A lone phenylalanine stands out on a helix of the target, a bacterial type II toxin-antitoxin system RelE/ParE family toxin. The site around it combines aliphatic side chains, the edge of a strand and a helical surface rich in charges. The binder is a nanobody of 119 residues. The structures and the effects on binding are all computational predictions that no experiment has tested.

Target sequence: MSLPVRTTRESDEQIRQIDDWWRTNRPTAPDLFLHELTTAFEIIGDAPYIGRAYRRSPIPATRRFLLAACRYHVYYVPQTSDVIVLAVWHARRGAGPPLRVS

Starting nanobody: EVQLVESGGGVVQPGGSLRLSCAASGSIRSITAMAWYRQAPGKQRELVALITKPGATISADSVKGRFTISRVNAKDTVYLQMNSLRPEDTALYYCYMFSRDRKGRNAYWGQGTLVTVSS

Folding the sequences together gives this model.
Amino acid sequence: MSLPVRTTRESDEQIRQIDDWWRTNRPTAPDLFLHELTTAFEIIGDAPYIGRAYRRSPIPATRRFLLAACRYHVYYVPQTSDVIVLAVWHARRGAGPPLRVS
Amino acid sequence: EVQLVESGGGVVQPGGSLRLSCAASGSIRSITAMAWYRQAPGKQRELVALITKPGATISADSVKGRFTISRVNAKDTVYLQMNSLRPEDTALYYCYMFSRDRKGRNAYWGQGTLVTVSS
Repeated sequence: MSLPVRTTRESDEQIRQIDDWWRTNRPTAPDLFLHELTTAFEIIGDAPYIGRAYRRSPIPATRRFLLAACRYHVYYVPQTSDVIVLAVWHARRGAGPPLRVS
Repeated sequence: EVQLVESGGGVVQPGGSLRLSCAASGSIRSITAMAWYRQAPGKQRELVALITKPGATISADSVKGRFTISRVNAKDTVYLQMNSLRPEDTALYYCYMFSRDRKGRNAYWGQGTLVTVSS
């Protein structure tokens, strides 16, 4: 019994930009980002609370899941009937993703 | 070795529709994602749409509301319904499938099908 995983316009564009960058700049492992991302979506759908609470978010209940090899975080919110992915952001970017309350 | 075969490309007028399809030449175990990429002349290949095993779909902002990715359950087949086509959609469209097995990554690419949108 897993929840469907949905993305936002913003996280879609972040995912596309990272995939393009990774394929261009890491040609020896061009699929690594997409592999880790799609695996993470399965995990988050199956266990929505597995990620760490991300308290710096202005959006309540935001959680963060690490893509260990490519070093991106998936930022998401578990809801009653689904999981919403808000952002995908490199772990070494100090400011964090631009998460906003409506 | 498994190959992906695209079909459905062609020449169409602006505002028209095409449906791309892609099938594997054999069975691919444990497909976790299917996608369409495109490459216009002089540009880099870009992700157009992706569908994942738990049902998430991802698409380029430029195609939202016009293109729909879908898959047939229990088959190694992915579709891209392309409506309201524009000249900027002209590109070579590539099918992509990713599977996970115990020995590593298995990424599969088609050879591409050409879509030309012109009057």

Numbering runs sequentially along each chain, not by an antibody scheme, and residues belong to the binder unless assigned to the target. At the start, the framework meets the charged surface: Tyr37 hydrogen-bonds to target Asp19 and Arg23, while Glu46 and Lys64 form salt bridges with target Arg16 and Asp12, respectively. CDR2 reaches the phenylalanine, target Phe41, and CDR3 lies over target Asp31, Leu34 and His35. Each round alters the best design so far, the incumbent, and is judged against it.

Round 1 makes Arg105→Ile in CDR3, and the modelled interface improves greatly. The arginine only grazes target Thr28, Pro30 and Asp31, whereas isoleucine settles against target His35. Tyr96 also gains packing against target Arg23. A compact nonpolar group probably covers the histidine ring better than a long, flexible, charged one. Ile105 is carried forward.

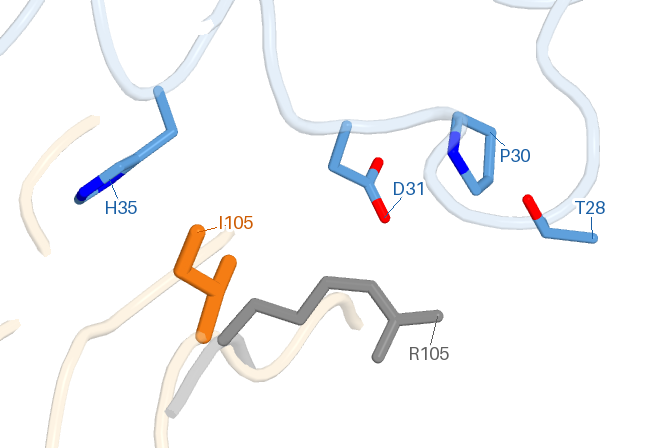
Arg105→Ile with target Thr28, Pro30, Asp31 and His35, the old side chain in gray, the new in orange and target residues in blue. Only one of the repeated predictions is pictured each time, with dashes for its possible hydrogen bonds; the text goes by what most predictions agree on, which may be fewer bonds.

Round 2 tries Tyr96→Asp in CDR3, which comes out far behind in the prediction. Tyrosine hydrogen-bonds to target Arg23 and Asp31 and rests against target Arg23 and Leu34. Aspartate gives all this up and puts a negative charge near target Asp31, where repulsion is likely. Farther away, Glu46 and Leu47 lose their hold on target Arg16, and new contacts between Thr32 and target Thr38 do not compensate. Tyr96 stays.

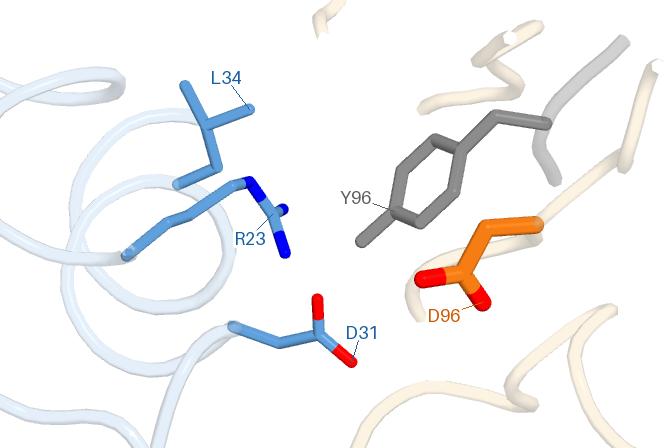
Tyr96→Asp with target Arg23, Asp31 and Leu34.

In round 3, Ala107→Pro leaves the prediction essentially unchanged. This CDR3 alanine scarcely reaches target Asp31, and the proline ring lies more closely against it. Extra nonpolar contact with a charged residue appears to be worth little here, and the incumbent stands.

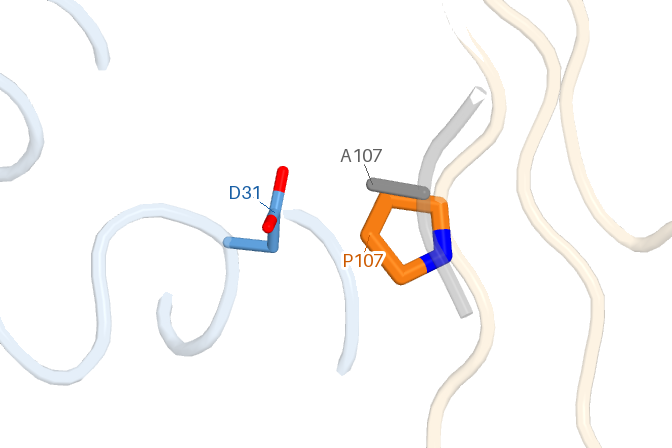
Ala107→Pro beside target Asp31.

Round 4 combines Leu50→Pro, Ile58→Phe and Ser59→Lys in CDR2, and the predicted effect is strongly negative. In the incumbent, Leu50 touches target Leu34, Ile58 lies against target Asp12 and Ile15, and Ser59 makes a backbone hydrogen bond to that aspartate. The variant cannot be placed reliably on the target, so its contacts are unknown. Proline may distort the strand, or the larger side chains may crowd the interface, but no single substitution can be blamed. None is kept.

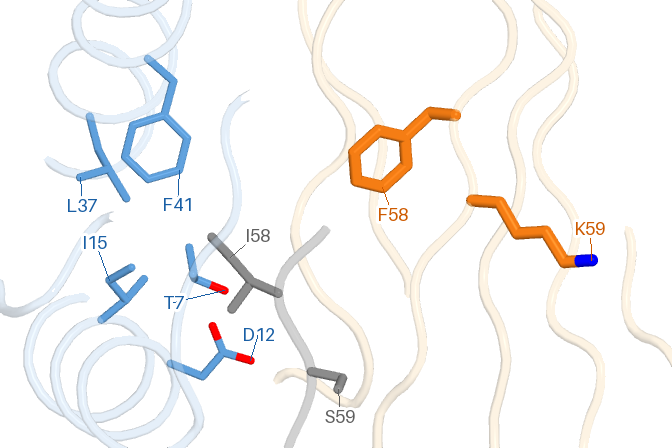
Ile58→Phe and Ser59→Lys laid onto the earlier design's pose, with target Thr7, Asp12, Ile15, Leu37 and Phe41.

Round 5 introduces Tyr96→Lys, which is expected to reduce affinity sharply. Lysine might seem a natural partner for target Asp31, but the tyrosine it replaces also touches target Arg23 and Leu34, and no dependable arrangement of the complex emerges. Since both charges fare badly, this spot between an acid, a base and a leucine probably prefers a neutral side chain with a broad surface. Tyrosine is retained.

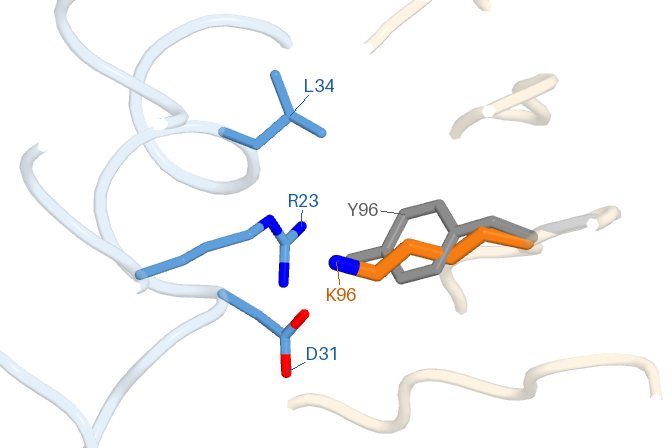
Tyr96→Lys laid onto the earlier design's pose, with target Arg23, Asp31 and Leu34.

With Arg100→Met in round 6, the design underperforms severely in silico. The CDR3 arginine lies against target His35, and with methionine the nanobody's position becomes uncertain. Methionine could in principle pack there too, so the contacts do not explain a loss this large. The substitution is dropped.

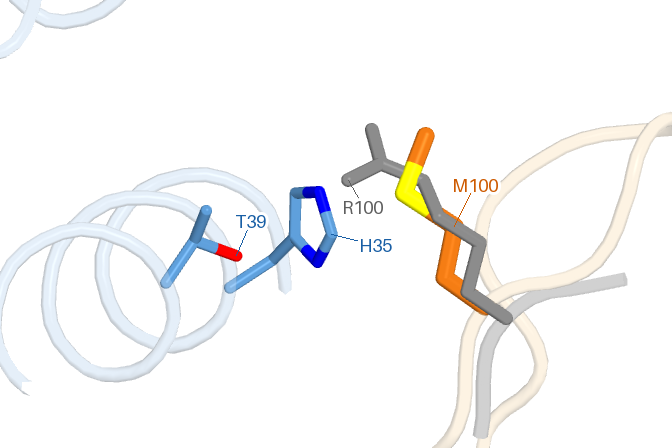
Arg100→Met with target His35 and Thr39.

Round 7 tests Ile105→Asn, and the modelled interface deteriorates. Asparagine still meets target His35, and Arg100 even adds contact with target Thr39. The difference may lie in the nature of the contact, since an amide pays more than a hydrocarbon to shed its water. Ile105 remains.

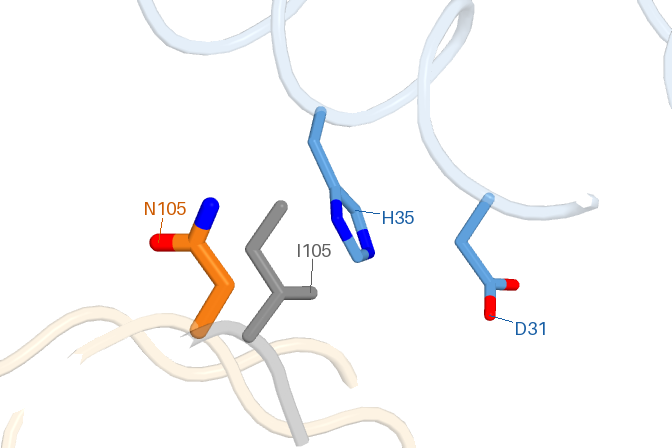
Ile105→Asn with target Asp31 and His35.

Round 8 makes Leu50→Ile in CDR2 and comes out far behind in the prediction. Both isomers touch target Leu34, but the variant loses the Glu46 salt bridge and the Leu47 backbone hydrogen bond to target Arg16. It gains Tyr37 packing against target Arg23 and a backbone hydrogen bond between Pro54 and target Val5. Branching nearer the backbone may shift the nanobody, favoring one end of the site at the other's expense. Leucine is kept.

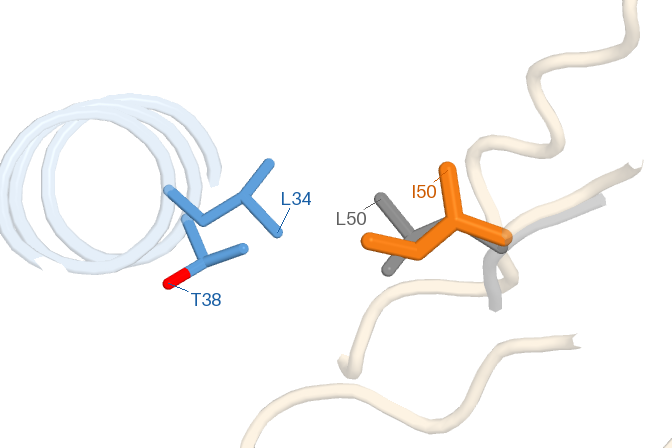
Leu50→Ile with target Leu34 and Thr38.

Round 9 brings Pro54→Ile in CDR2, which is expected to enhance affinity. Like proline, isoleucine rests against target Glu42, but neighboring Lys53 now forms a salt bridge with that glutamate, while Tyr96 loses contact with target Leu34. Releasing the proline's constraint on the backbone may let the loop sit more comfortably. This variant becomes the incumbent.

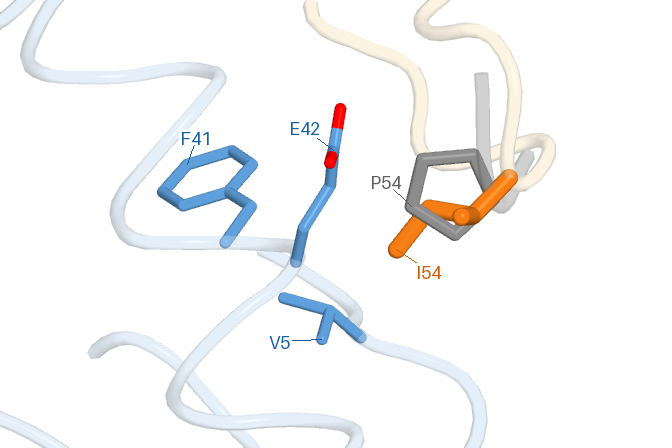
Pro54→Ile with target Val5, Phe41 and Glu42.

In round 10, the predicted effect of Ala107→Ser is neutral. Serine turns a glancing contact with target Asp31 into a hydrogen bond. Such a bond may do little more than replace those that both groups make with water. Alanine stays.

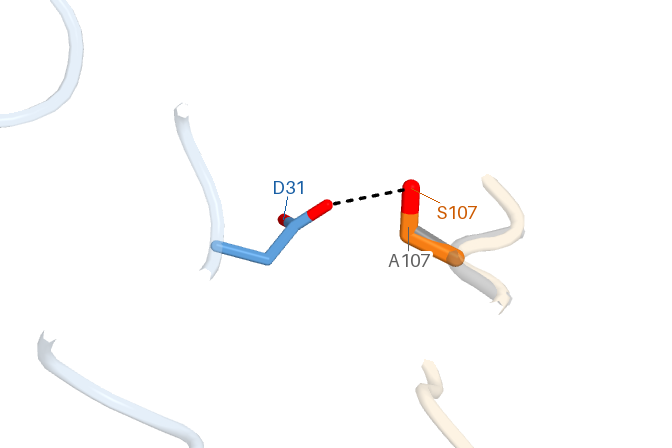
Ala107→Ser beside target Asp31.

Round 11 joins Lys53→Tyr and Thr57→Asn in CDR2 with Tyr96→Leu, and the variant underperforms in silico. Tyr53 finds no stable partner in place of the salt bridge to target Glu42. Asn57 lacks the backbone hydrogen bond to target Thr7, and Leu96 only brushes target Arg23 and Leu34, without tyrosine's hydrogen bonds. Ile54, Ala56 and Ser59 also lose contacts, although Thr32, Ala33 and Gln44 gain some. The cost cannot be apportioned among the substitutions, and all are discarded.

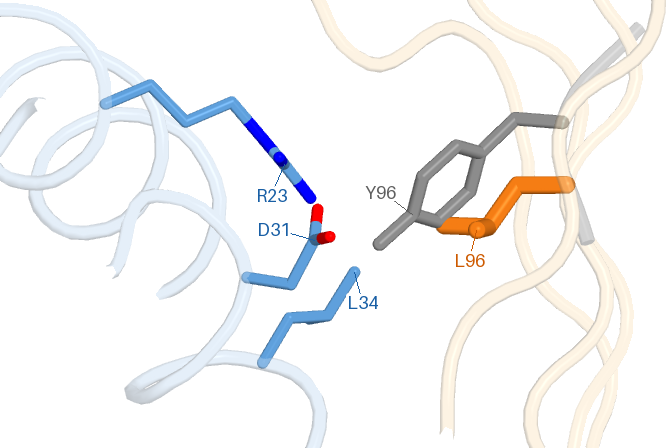
Tyr96→Leu with target Arg23, Asp31 and Leu34.

Round 12 makes Ala33→Lys in CDR1 together with Phe98→Tyr and Ile105→Val in CDR3, and the modelled interface deteriorates greatly. In the incumbent, Ala33 just reaches target Thr38, Phe98 covers target Leu34, His35 and Thr38, and Ile105 meets target Asp31, Leu32 and His35. The variant yields no trustworthy placement. A long charged chain or an added hydroxyl could be hard to accommodate against this helix, but the round isolates neither. The incumbent holds.

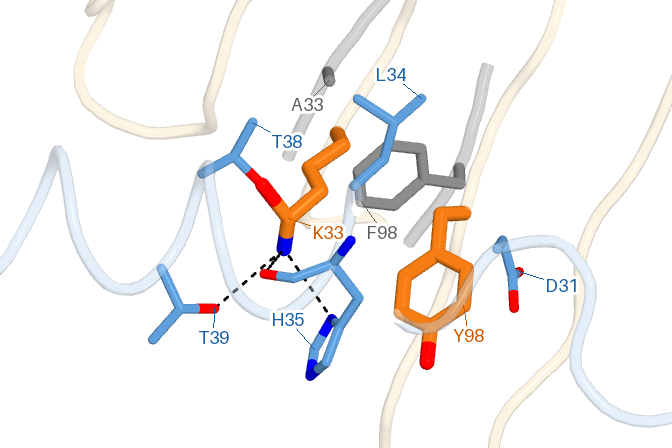
Ala33→Lys and Phe98→Tyr with target Asp31, Leu34, His35, Thr38 and Thr39.

Round 13 combines Thr52→Met in CDR2 with Phe98→Met and Arg100→Asn, and the design comes out ahead in the prediction. Where threonine touches only target Thr38, Met52 extends across target Leu37, Thr38 and Phe41. Met98 keeps target Leu34 and His35 but releases Thr38, and Asn100 stays against the histidine. Ile54 gains target Val5 and Phe41 and Tyr96 regains target Leu34, while Lys53 loses its salt bridge and Ala56 parts from target Val5.

Fuller coverage of the nonpolar patch is a plausible cause, though the credit belongs to the set. The result also shows that position 100 need not be charged, at least in this company, despite the outcome with methionine there. All three substitutions are carried forward.

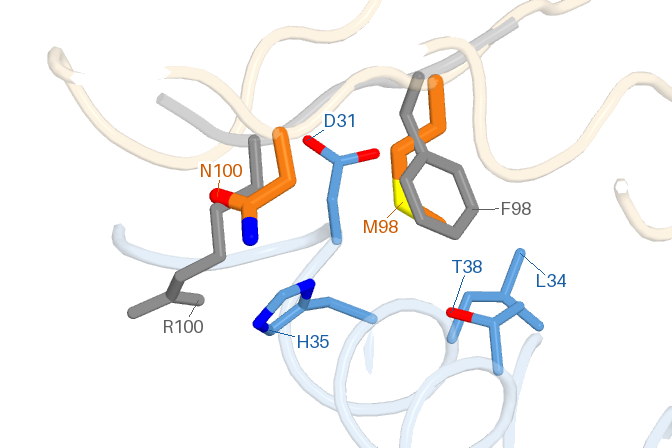
Phe98→Met and Arg100→Asn with target Asp31, Leu34, His35 and Thr38.

Round 14 tries Ser59→Gly, which runs level with the incumbent in silico. The hydrogen bond to target Asp12 survives, as one made through the backbone can, although Lys64 no longer rests against target Arg9. The serine side chain seems to contribute little, but removing it offers no advantage, and it stays.

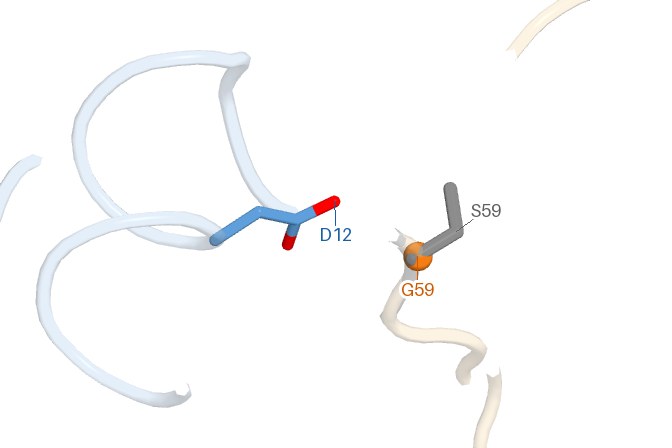
Ser59→Gly beside target Asp12.

In round 15, Ile105→Val is expected to leave affinity about the same. The shorter side chain loses target Leu32 but keeps target His35, consistent with nonpolar contact at the histidine being what matters. This makes valine a less likely culprit in round 12, though its neighbors have since changed. Isoleucine is retained.

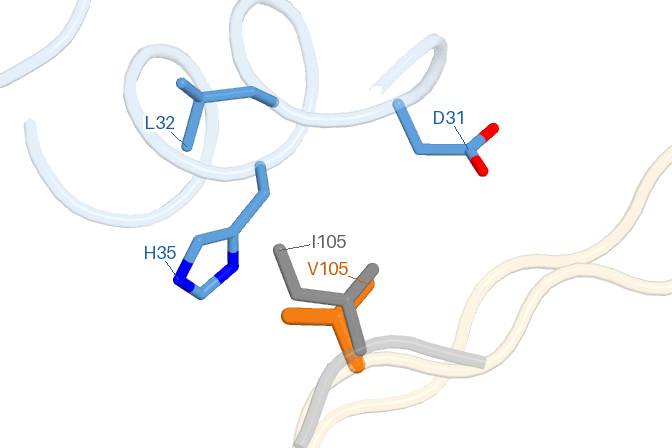
Ile105→Val with target Asp31, Leu32 and His35.

Round 16 introduces Ala33→Asn, and the modelled interface neither improves nor deteriorates appreciably. Asparagine packs against and hydrogen-bonds to target Thr38, which alanine hardly reaches, and Met98 adds contact with target Asp31. As at position 107, the new bond may only repay the cost of displacing water. The substitution is not adopted.

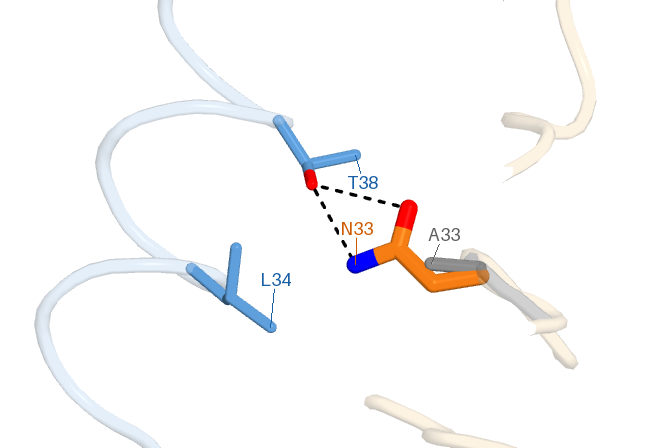
Ala33→Asn with target Leu34 and Thr38.

Round 17 makes Ala56→Pro and Ile58→Tyr in CDR2 along with Tyr96→Phe, and the predicted effect is strongly negative. In the incumbent, Ala56 sits against target Phe41, Ile58 against target Asp12 and Ile15, and Tyr96 among target Arg23, Asp31 and Leu34. The variant's orientation is too uncertain for its contacts to be read. As in round 4, a CDR2 proline arrives with an aromatic residue at position 58, so backbone strain and crowding are both possible. The set is rejected.

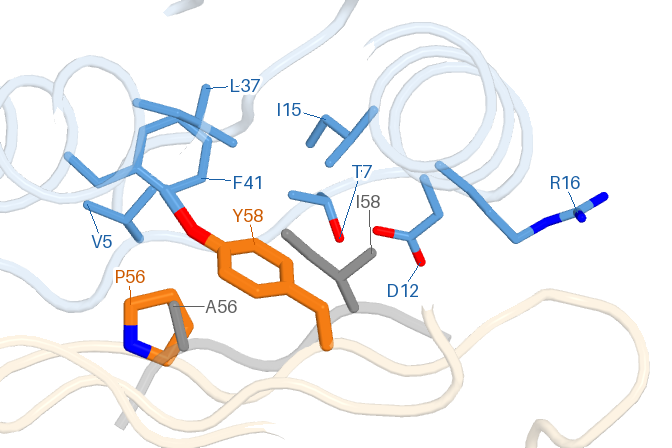
Ile58→Tyr and Ala56→Pro with target Val5, Thr7, Asp12, Ile15, Arg16, Leu37 and Phe41.

Round 18 makes Tyr96→Phe alone, and it comes out even in the prediction. Phenylalanine loses the hydrogen bonds to target Arg23 and Asp31, along with packing on the aspartate, yet still lies against target Arg23 and Leu34. The ring therefore seems to matter more than the hydroxyl, and the loss in round 17 points toward the CDR2 substitutions. The incumbent keeps its tyrosine.

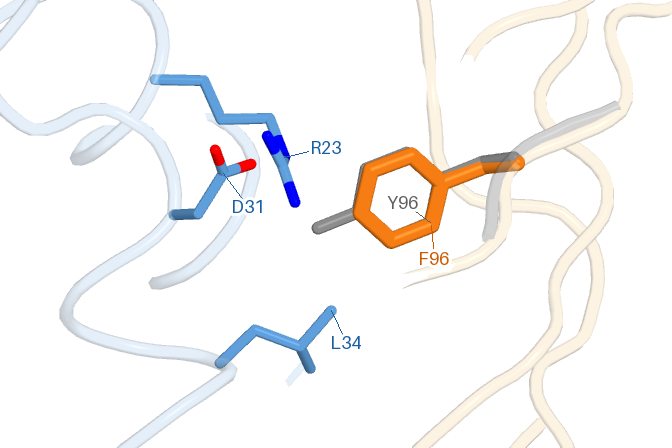
Tyr96→Phe with target Arg23, Asp31 and Leu34.

The best design overall is that of round 13, carrying Thr52→Met, Pro54→Ile, Phe98→Met, Arg100→Asn and Arg105→Ile. It far outperforms the starting nanobody in silico, and its interface is modelled with confidence.

Final nanobody: EVQLVESGGGVVQPGGSLRLSCAASGSIRSITAMAWYRQAPGKQRELVALIMKIGATISADSVKGRFTISRVNAKDTVYLQMNSLRPEDTALYYCYMMSNDRKGINAYWGQGTLVTVSS

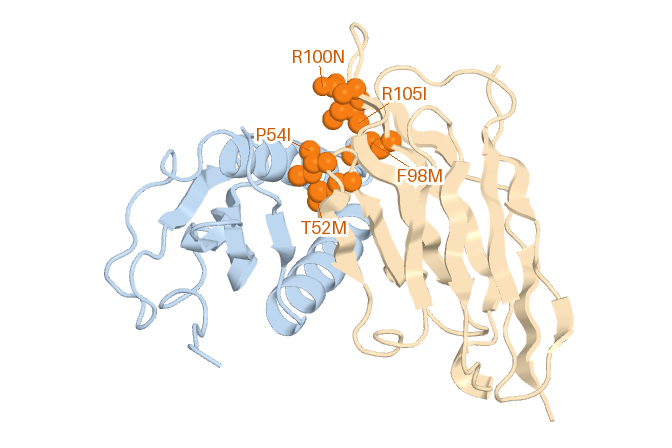
The whole final complex, with the target in pale blue, the binder in pale orange and side chains that differ from the start as orange spheres.

Against this target, the predictions favor nonpolar coverage of the helix running from target Leu32 to Phe41. Position 105 does best with a branched hydrocarbon, isoleucine or valine, against target His35. Position 96 calls for a neutral aromatic ring between target Arg23 and Leu34, and position 50 prefers leucine even over its isomer. Ile54 is favored near target Phe41, as is the combination of Met52, Met98 and Asn100. On the charged surface, the favored designs preserve Glu46 and Leu47 against target Arg16, Tyr37 against target Asp19 and Arg23, and Ile58, Lys64 and the backbone of residue 59 against target Asp12.

The predictions disfavor either charge at position 96, arginine or asparagine at 105, and methionine introduced alone at 100. Proline at 50 or 56 and aromatic bulk at 58 are suspect, though seen only in combinations. Added hydrogen bonds at positions 33 and 107 bring no predicted gain, so the better prospect is close nonpolar packing that leaves the framework's polar contacts intact.